Interviewer: How does a small helical protein grip a surface where greasy side chains lie among charged and polar ones? That is the problem posed by this site on a CBS-domain signal transduction protein.

Target sequence: MRIKDIMTKRPVTVKPDDTFGKAVRLMTGRNISGCPVVKDGKLIGIVTQTDAVRAIDIYGKINRSDISSLLISILKSKGSDPARLRKLFKARVSDIMNRKVISVDVERDVYEAARLMNKHGIDRLPVVKSSQLVGIVTKKDILRLLEKVNN

Starting binder, 78 residues: GLADLVKDLDDAADDAKEAVKKGEGIDEARNAYMDAMEDIVDYLKDEVGASDDQLDMVYDALYVRLFLTMYEAKMENQ

Predicted starting complex, target first:
């Protein structure tokens, strides 16, 4: 059973010169754990939810802050945390992305994809053909397939 | 006023957290938060006269709040 038979063929991606904020908005709005970074069809990196949280963590209390206090801080004076967050959000994806991307060749079988996911503790893999991004395969895709085969 | 809009956003954040924990209604809760966030941004622009830079900072901060809320709720389910 080949990966190409179960993969999503048009995954959501970002370009290296897109803003980091765009990647965060895509991950939130589309409820996805990572955005492959693509230049001229070539997979060159990835931005994940976990990596984004790590990059944002310097603002530590934004989620836990009283909203009124946060708004006052922005409106009365330039708080360092909101200003740094805005700068981070305008940063280029290429400056933030993880360049060591775990991927799988489109002609491999689904068991190789499952093995890589387990080995690296990840739930989705970019699928490539000669470094070109051609899809994404998830643990859910594999589980769905295995349920069909066993039933 | 602004106080009511802030309460709406807080309520939407709580709803988004609960939706993620239950695994249902996530899209609806996210959209409600986005609507509440846009209402705050519009109010600050139209009634307070906040600058574009201030509006950008508000938007980014409130968006990060949603992102972290949903991410943390997801991690609590694991």
């Amino acid at each position: 059973m080949r990966i190409k038979d179960i993969m999503t063929k048009r995954p959501v991606t970002v370009k290296p010169d897109d803003t980091f904020g765009k990647a965060v908005r895509l991950m939130t709005g589309r409820n996805i754990s990572g955005c492959p970074v693509v230049k001229d069809g070539k997979l060159i990196g990835i931005v994940t939810q976990t990596d984004a949280v790590r990059a944002i963590d310097i603002y530590g209390k934004i989620n836990r802050s009283d909203i009124s206090s946060l708004l006052i801080s922005i409106l009365k004076s330039k708080g360092s945390d909101p200003a740094r967050l805005r700068k981070l959000f305008k940063a280029r994806v290429s400056d933030i992305m993880n360049r060591k991307v775990i991927s799988v060749d489109v002609e491999r079988d689904v068991y190789e994809a499952a093995r890589l996911m387990n080995k690296h503790g990840i739930d989705r893999l970019p699928v490539v053909k000669s470094s070109q991004l051609v899809g994404i395969v998830t643990k859910k895709d594999i589980l769905r397939l295995l349920e069909k085969v066993n039933n | 006023g602004l106080a009511d809009l802030v309460k709406d956003l807080d309520d939407a954040a709580d709803d988004a957290k609960e939706a993620v924990k239950k695994g249902e209604g996530i899209d609806e809760a996210r959209n409600a938060y986005m609507d509440a966030m846009e209402d705050i941004v519009d109010y600050l622009k139209d009634e307070v006269g906040a600058s574009d830079d201030q509006l950008d900072m508000v938007y980014d901060a409130l968006y990060v709040r949603l992102f972290l809320t949903m991410y943390e709720a997801k991690m609590e389910n694991q």

Designer: It has to cover the nonpolar groups without stranding a charge away from water. Every structure and binding change we discuss is computed, and none is measured. Each variant is compared with the template, meaning the best design so far.

Interviewer: Is the binder's Asp56Ser variant a weaker or stronger partner for the target?

Designer: Apparently neither, in the prediction. Asp56, on the binder's third helix, rests against target Arg86, while serine makes no lasting contact. That touch seems dispensable, and the template stays.

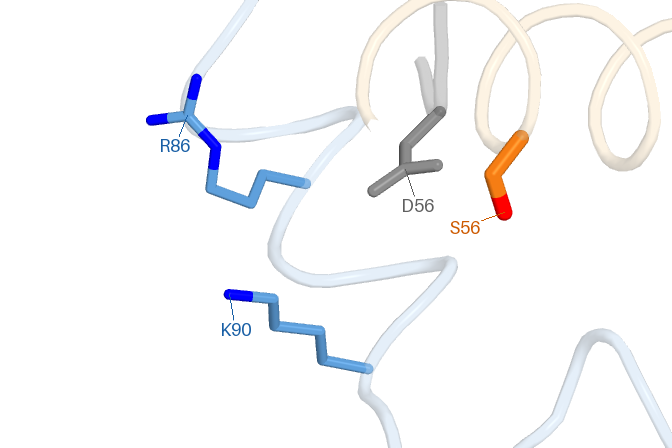
Asp56Ser near target Arg86 and Lys90, with the old side chain gray, the new one orange and target residues blue. Dashes in these pictures mark polar contacts in a single prediction; the text counts only contacts that most of the models share.

Interviewer: Does Leu62Lys strengthen the binder's hold?

Designer: No, predicted binding gets weaker. Leu62, also on the third helix, grazes target Ile67 and Leu70. Lysine engages neither, and binder Arg30 and Arg65 each lose a hydrogen bond to the target backbone. A charge probably sits poorly beside this nonpolar patch, so leucine stays.

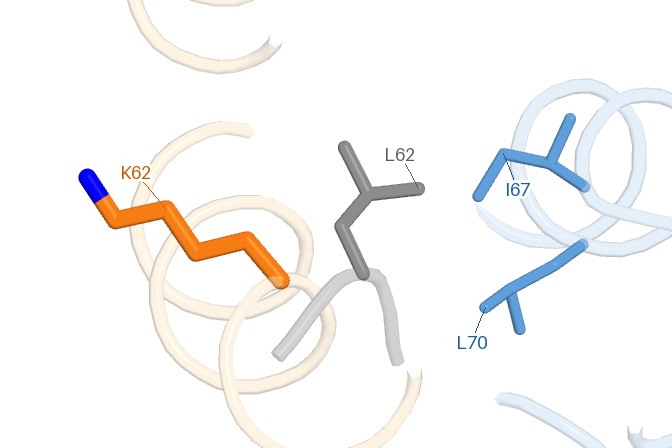
Leu62Lys with target Ile67 and Leu70.

Interviewer: Which better describes Lys45Arg, a stronger binder than the template or a weaker one?

Designer: Neither; it is predicted to bind equivalently. This second-helix position keeps its positive charge and has no steady target contact either way. The template is unchanged.

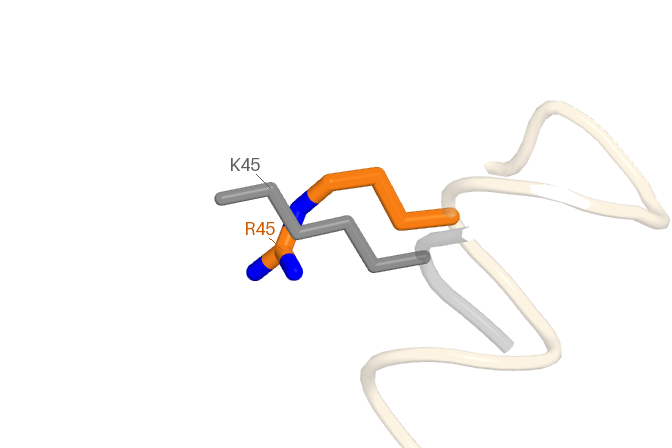
Lys45Arg, with no target residue close enough to draw.

Interviewer: Would you classify Phe67Gln as affinity-enhancing, affinity-reducing or neutral?

Designer: Affinity-reducing, by prediction. The binder's Phe67, on the third helix, nestles among target Val24, Gln49, Ala52, Val53 and Ile56. Glutamine hydrogen-bonds to target Thr28 and the Gln49 backbone but abandons the nonpolar residues. Those bonds apparently cannot repay the loss of a buried ring, so phenylalanine remains.

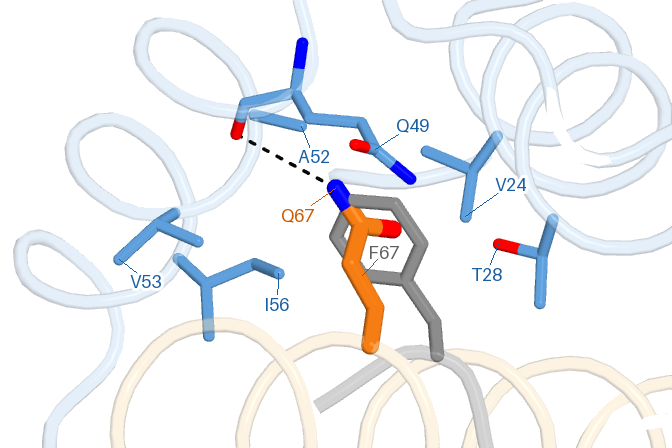
Phe67Gln amid target Val24, Thr28, Gln49, Ala52, Val53 and Ile56.

Interviewer: Does combining Arg30Ala, Tyr71Phe, Glu72His and Lys74Pro weaken binding?

Designer: Yes, the model says it does. Arg30, on the second helix, gives up hydrogen bonds to the backbone of target Thr28 and Gly29. Late in the third helix, binder positions 71, 72 and 74 lose theirs to target Thr50, Asn63 and Gln49, respectively. Proline may also disturb the helix. No single mutation can be blamed, and none is kept.

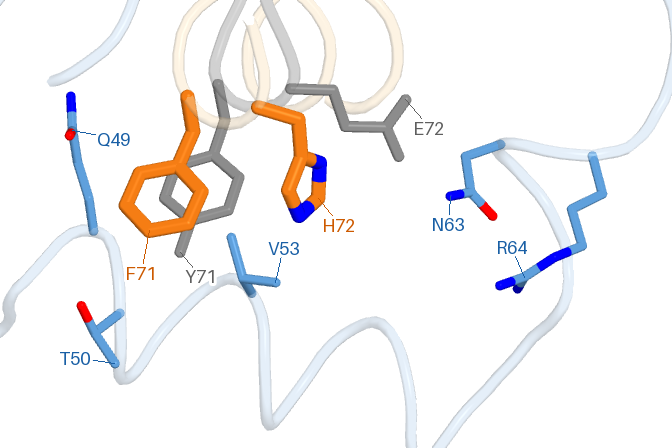
Tyr71Phe and Glu72His near target Gln49, Thr50, Val53, Asn63 and Arg64.

Interviewer: Is Leu9Asn a weaker or stronger partner?

Designer: Stronger, it appears from the prediction, and it becomes the template. Leu9, on the first helix, touches target Ile67, whereas asparagine has no stable contact. Elsewhere, binder Arg30 gains a hydrogen bond to target Asn31 and binder Leu44 meets target Leu75, while binder Val64 leaves target Leu85 and Phe89. The binder may settle differently, but these mixed changes don't clearly explain the gain.

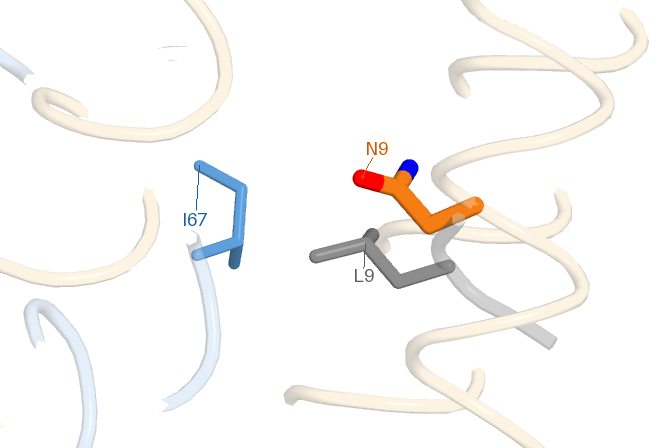
Leu9Asn beside target Ile67.

Interviewer: Does Ala16Val strengthen the hold?

Designer: No, modelled binding weakens, so alanine stays. Neither residue at this first-helix position engages the target, yet binder Arg30 loses touch with target Gly29 and Asn31. Valine is bulkier and less comfortable in helices, so the effect may travel through the binder's fold.

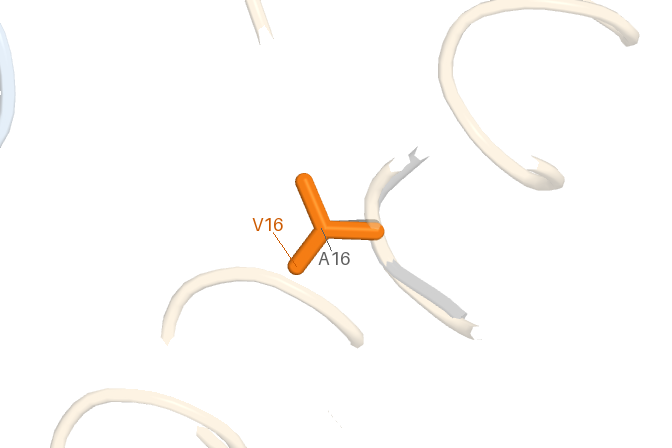
Ala16Val, with no target residue within drawing range.

Interviewer: Take Arg30Lys, Arg65Tyr, Leu68Tyr and Glu72Asp together. Stronger than the template, or weaker?

Designer: Far weaker, as computed, and the set is dropped. Lys30 keeps a bond to the target's Thr28 backbone but loses Gly29 and Asn31. Tyr65 lacks the arginine's bond to the backbone of target Arg64, while Asp72 preserves a salt bridge to that residue. Tyr68 reaches more of the target than leucine does and hydrogen-bonds to target Asp57. Added contacts evidently need not mean a better fit, though the culprit isn't isolated.

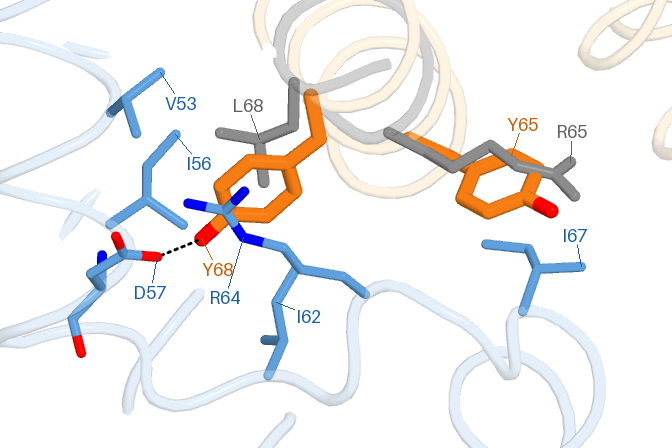
Leu68Tyr and Arg65Tyr with target Val53, Ile56, Asp57, Ile62, Arg64 and Ile67.

Interviewer: How would you classify Gln54Glu, Asp56Glu, Tyr59Arg and Tyr71Phe in combination?

Designer: Sharply affinity-reducing in the model, so the template stands. All lie on the third helix. Glu54 loses glutamine's hydrogen bond to the backbone of target Leu75 and puts a charge against target Ile74. Glu56 gains a salt bridge to target Arg25, but Arg59 brings a like charge beside that same arginine. Phe71 keeps tyrosine's contacts, and binder Asp53 loses its salt bridge to target Arg86. Misplaced charge is a plausible cause, though these mutations can't be separated.

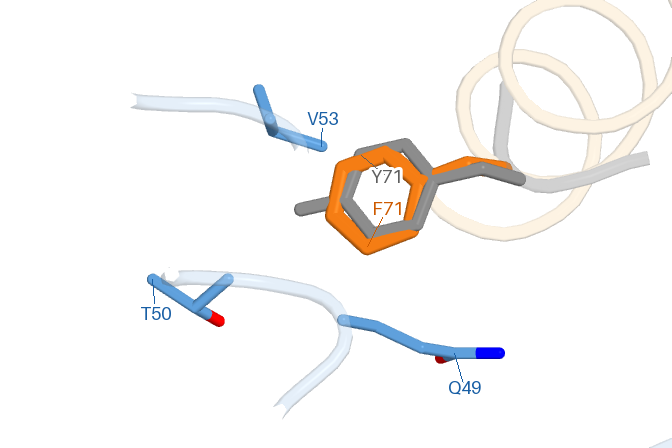
Tyr71Phe near target Gln49, Thr50 and Val53.

Interviewer: Does Tyr71Ile alone weaken binding?

Designer: Yes, it is predicted to. Binder Tyr71 lies across target Gln49 and Val53, and isoleucine reaches only Gln49. Binder Phe67 also slips off target Thr28. A short, branched side chain seems to cover this surface poorly, so tyrosine stays.

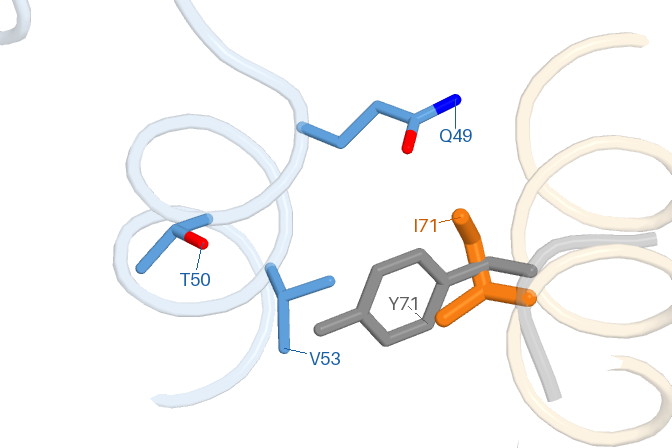
Tyr71Ile with target Gln49, Thr50 and Val53.

Interviewer: Is a variant with Gln54Leu, Met57Glu, Leu66Phe and Lys74Ser a weaker or stronger partner?

Designer: Much weaker, the prediction suggests, and it is set aside. Binder Met57 lies against target Ile74, Pro82 and Arg86. Glutamate trades that packing for a salt bridge to Arg86, while binder Asp53 loses its own bridge there. Leu54 shifts from target Leu75 to Ile74, Phe66 still meets target Thr28, and Ser74 gives up a faint touch on target Gln49. Losing methionine's nonpolar bulk may matter, but it isn't tested alone.

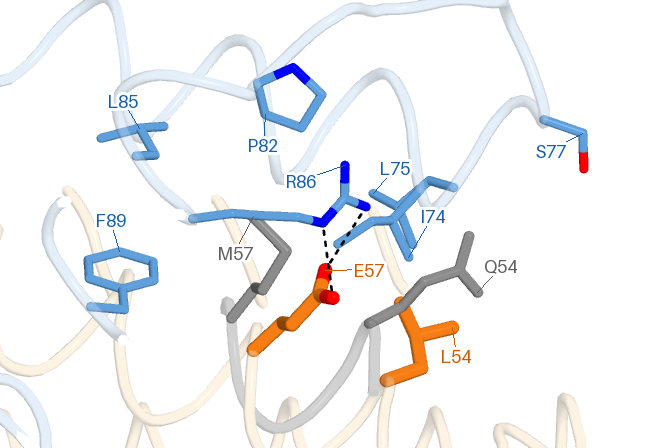
Met57Glu and Gln54Leu near target Ile74, Leu75, Pro82, Leu85, Arg86 and Phe89.

Interviewer: Does Asp10Phe strengthen the binder's hold?

Designer: Yes, it strengthens predicted binding and gives us a new template. Asp10, on the first helix, only brushes target Ile67, whereas phenylalanine lies against both Ile67 and Arg64. A ring probably suits the isoleucine and the arginine's hydrocarbon stem. Binder Asp14 also gains a salt bridge to target Arg64, although binder Gln54 lets go of target Leu75.

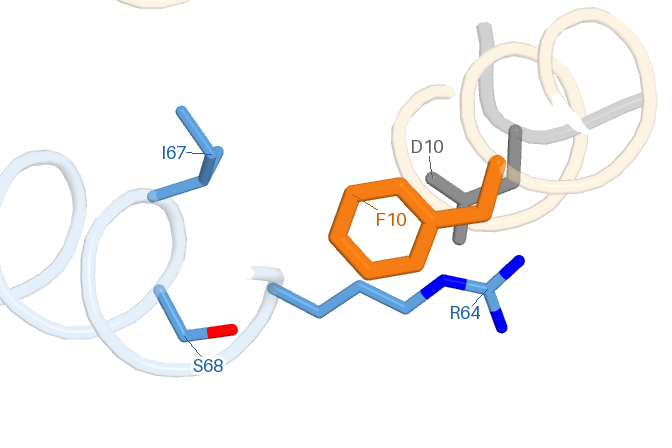
Asp10Phe with target Arg64, Ile67 and Ser68.

Interviewer: Is Asp46Asn a stronger binder than that template, or a weaker one?

Designer: Neither; the model rates them about equal. This second-helix position makes no sustained target contact, charged or not. Binder Leu44 loses target Leu71 at no evident cost, and the template stays.

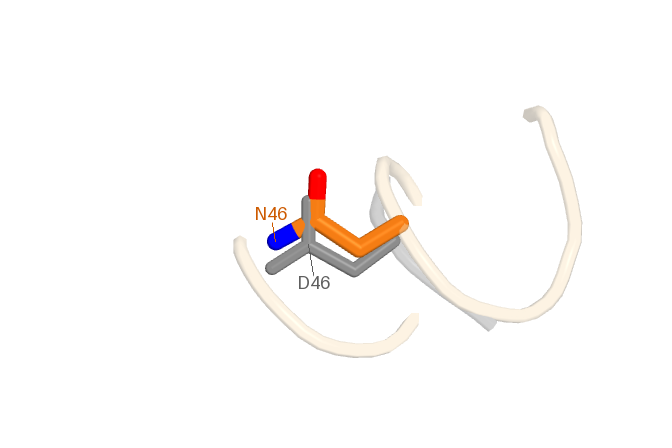
Asp46Asn, with no target residue near enough to show.

Interviewer: Is Met34Thr affinity-enhancing, affinity-reducing or neutral?

Designer: Affinity-reducing, as modelled, so methionine stays. Met34, on the second helix, just reaches target Gly29, and threonine falls short. So faint a contact hardly explains the result; methionine may also support the binder's own packing.

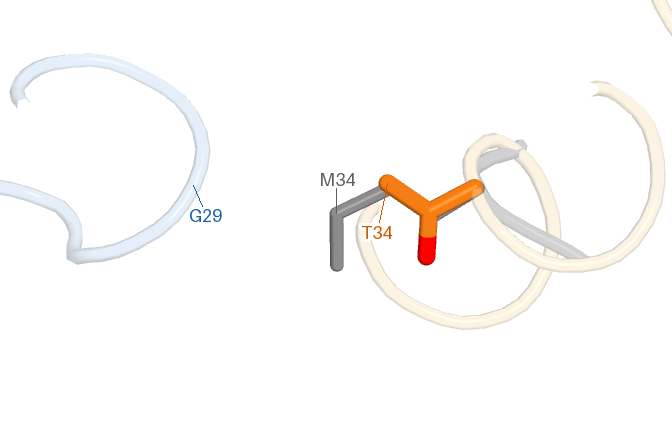
Met34Thr near target Gly29.

Interviewer: Does Leu66Val weaken binding?

Designer: No, predicted binding looks unaffected. Leu66, on the third helix, leans on target Thr28, which valine only skims. Close packing seems optional here, though without a gain the template keeps leucine.

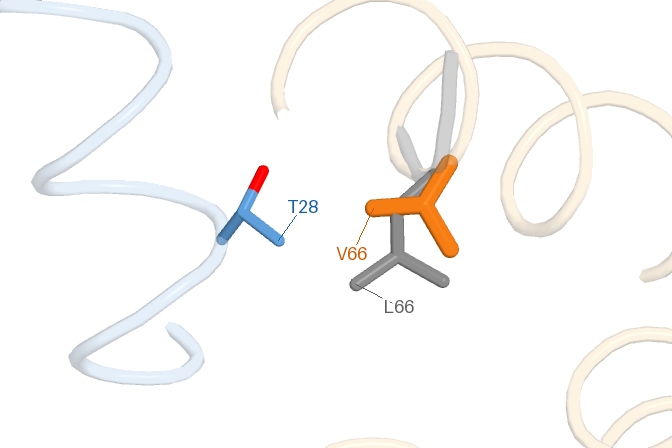
Leu66Val beside target Thr28.

Interviewer: Is Tyr71Met a weaker or stronger partner?

Designer: Weaker, it appears from the model, and tyrosine is retained. Methionine touches the same target residues, Gln49 and Val53, while binder Leu44 loses target Leu71. The local contacts don't explain the drop. Since isoleucine also falls short, tyrosine's flat, rigid ring or its hydroxyl may matter.

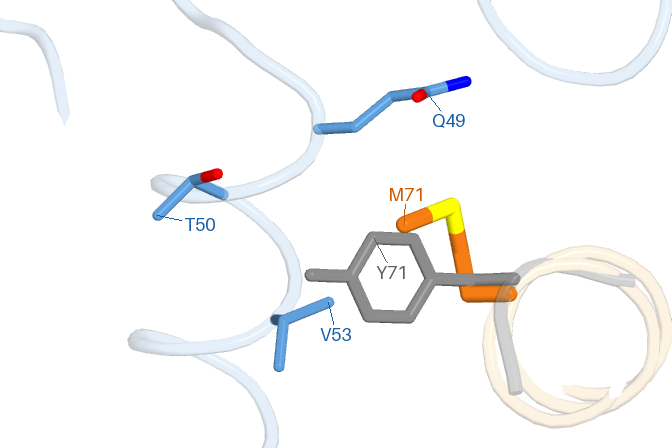
Tyr71Met with target Gln49, Thr50 and Val53.

Interviewer: Do Ala13Ser, Asn31His, Asp46Asn and Val64Thr together strengthen the hold?

Designer: Yes, computed binding strengthens, and all four enter the template. Ser13, on the first helix, adds a hydrogen bond to target Arg64 that alanine cannot make. His31 and Asn46, like their predecessors, have no steady target contact. On the third helix, Thr64 keeps valine's packing against target Ile56 and Ile62 but loses Val24 and Phe89. The serine bond is an appealing explanation, but only Asp46Asn has been seen alone, and it looks neutral.

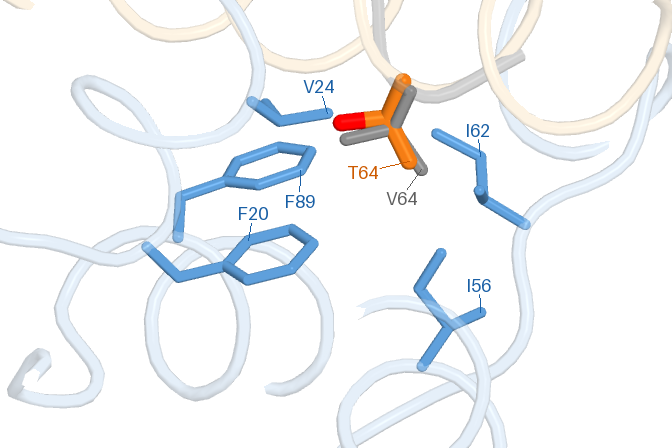
Val64Thr among target Phe20, Val24, Ile56, Ile62 and Phe89.

Interviewer: Which better describes Leu62Val, stronger than the template or weaker?

Designer: Far weaker, by prediction, so leucine stays. Both side chains touch target Ile67, and the binder's Phe67 loses target Thr28, which seems little for so large a drop. With lysine also unfavorable here, I infer that leucine's shape matters as well as its greasiness, perhaps for seating the third helix.

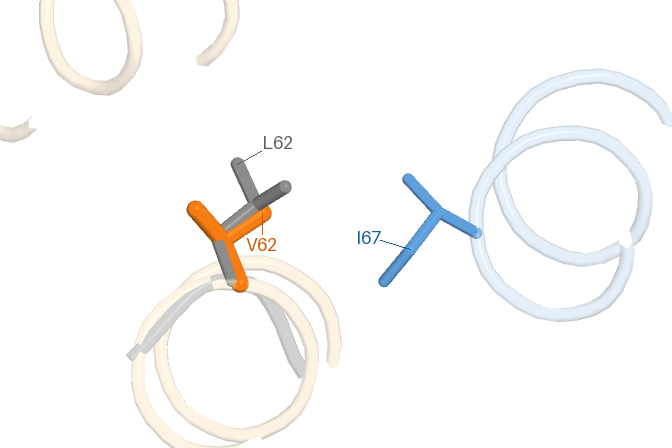
Leu62Val beside target Ile67.

Interviewer: Which design comes out best overall?

Designer: The one carrying Leu9Asn, Asp10Phe, Ala13Ser, Asn31His, Asp46Asn and Val64Thr. It is predicted to bind far better than the start, with a confidently modelled interface.

Final binder: GLADLVKDNFDASDDAKEAVKKGEGIDEARHAYMDAMEDIVDYLKNEVGASDDQLDMVYDALYTRLFLTMYEAKMENQ

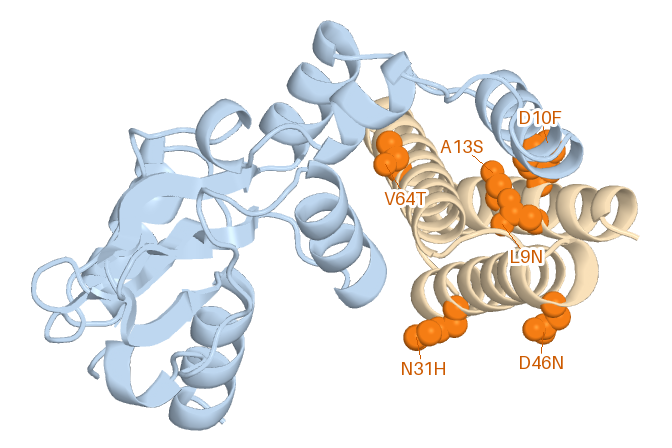
The final complex, with the target pale blue, the binder pale orange and side chains that differ from the start as orange spheres.

Interviewer: What does this target want from a binder?

Designer: The predictions favor a third helix with well-fitted nonpolar side chains: Phe67 in the pocket around target Val24, Ala52, Val53 and Ile56, Tyr71 across target Gln49 and Val53, and Leu62 beside target Ile67. Binder Met57 covers target Leu70, Leu85 and Phe89, though its importance is less directly tested.

On the first helix, they favor an aromatic Phe10 against target Arg64 and Ile67, and asparagine over leucine at position 9. In the best model, binder Ser13 and Asp14 supply polar partners for target Arg64, while binder Asp53, Asp56 and Asp60 pair with target Arg86 or Arg25.

Binder positions 45, 46, 56 and 66 tolerate the substitutions tried. The predictions argue against trading nonpolar packing for polar bonds at binder position 67, shortening or charging Leu62, and swapping Tyr71 for an aliphatic residue. They also discourage beta-branched replacements for Ala16 and Met34, even though those positions have little or no contact with the target.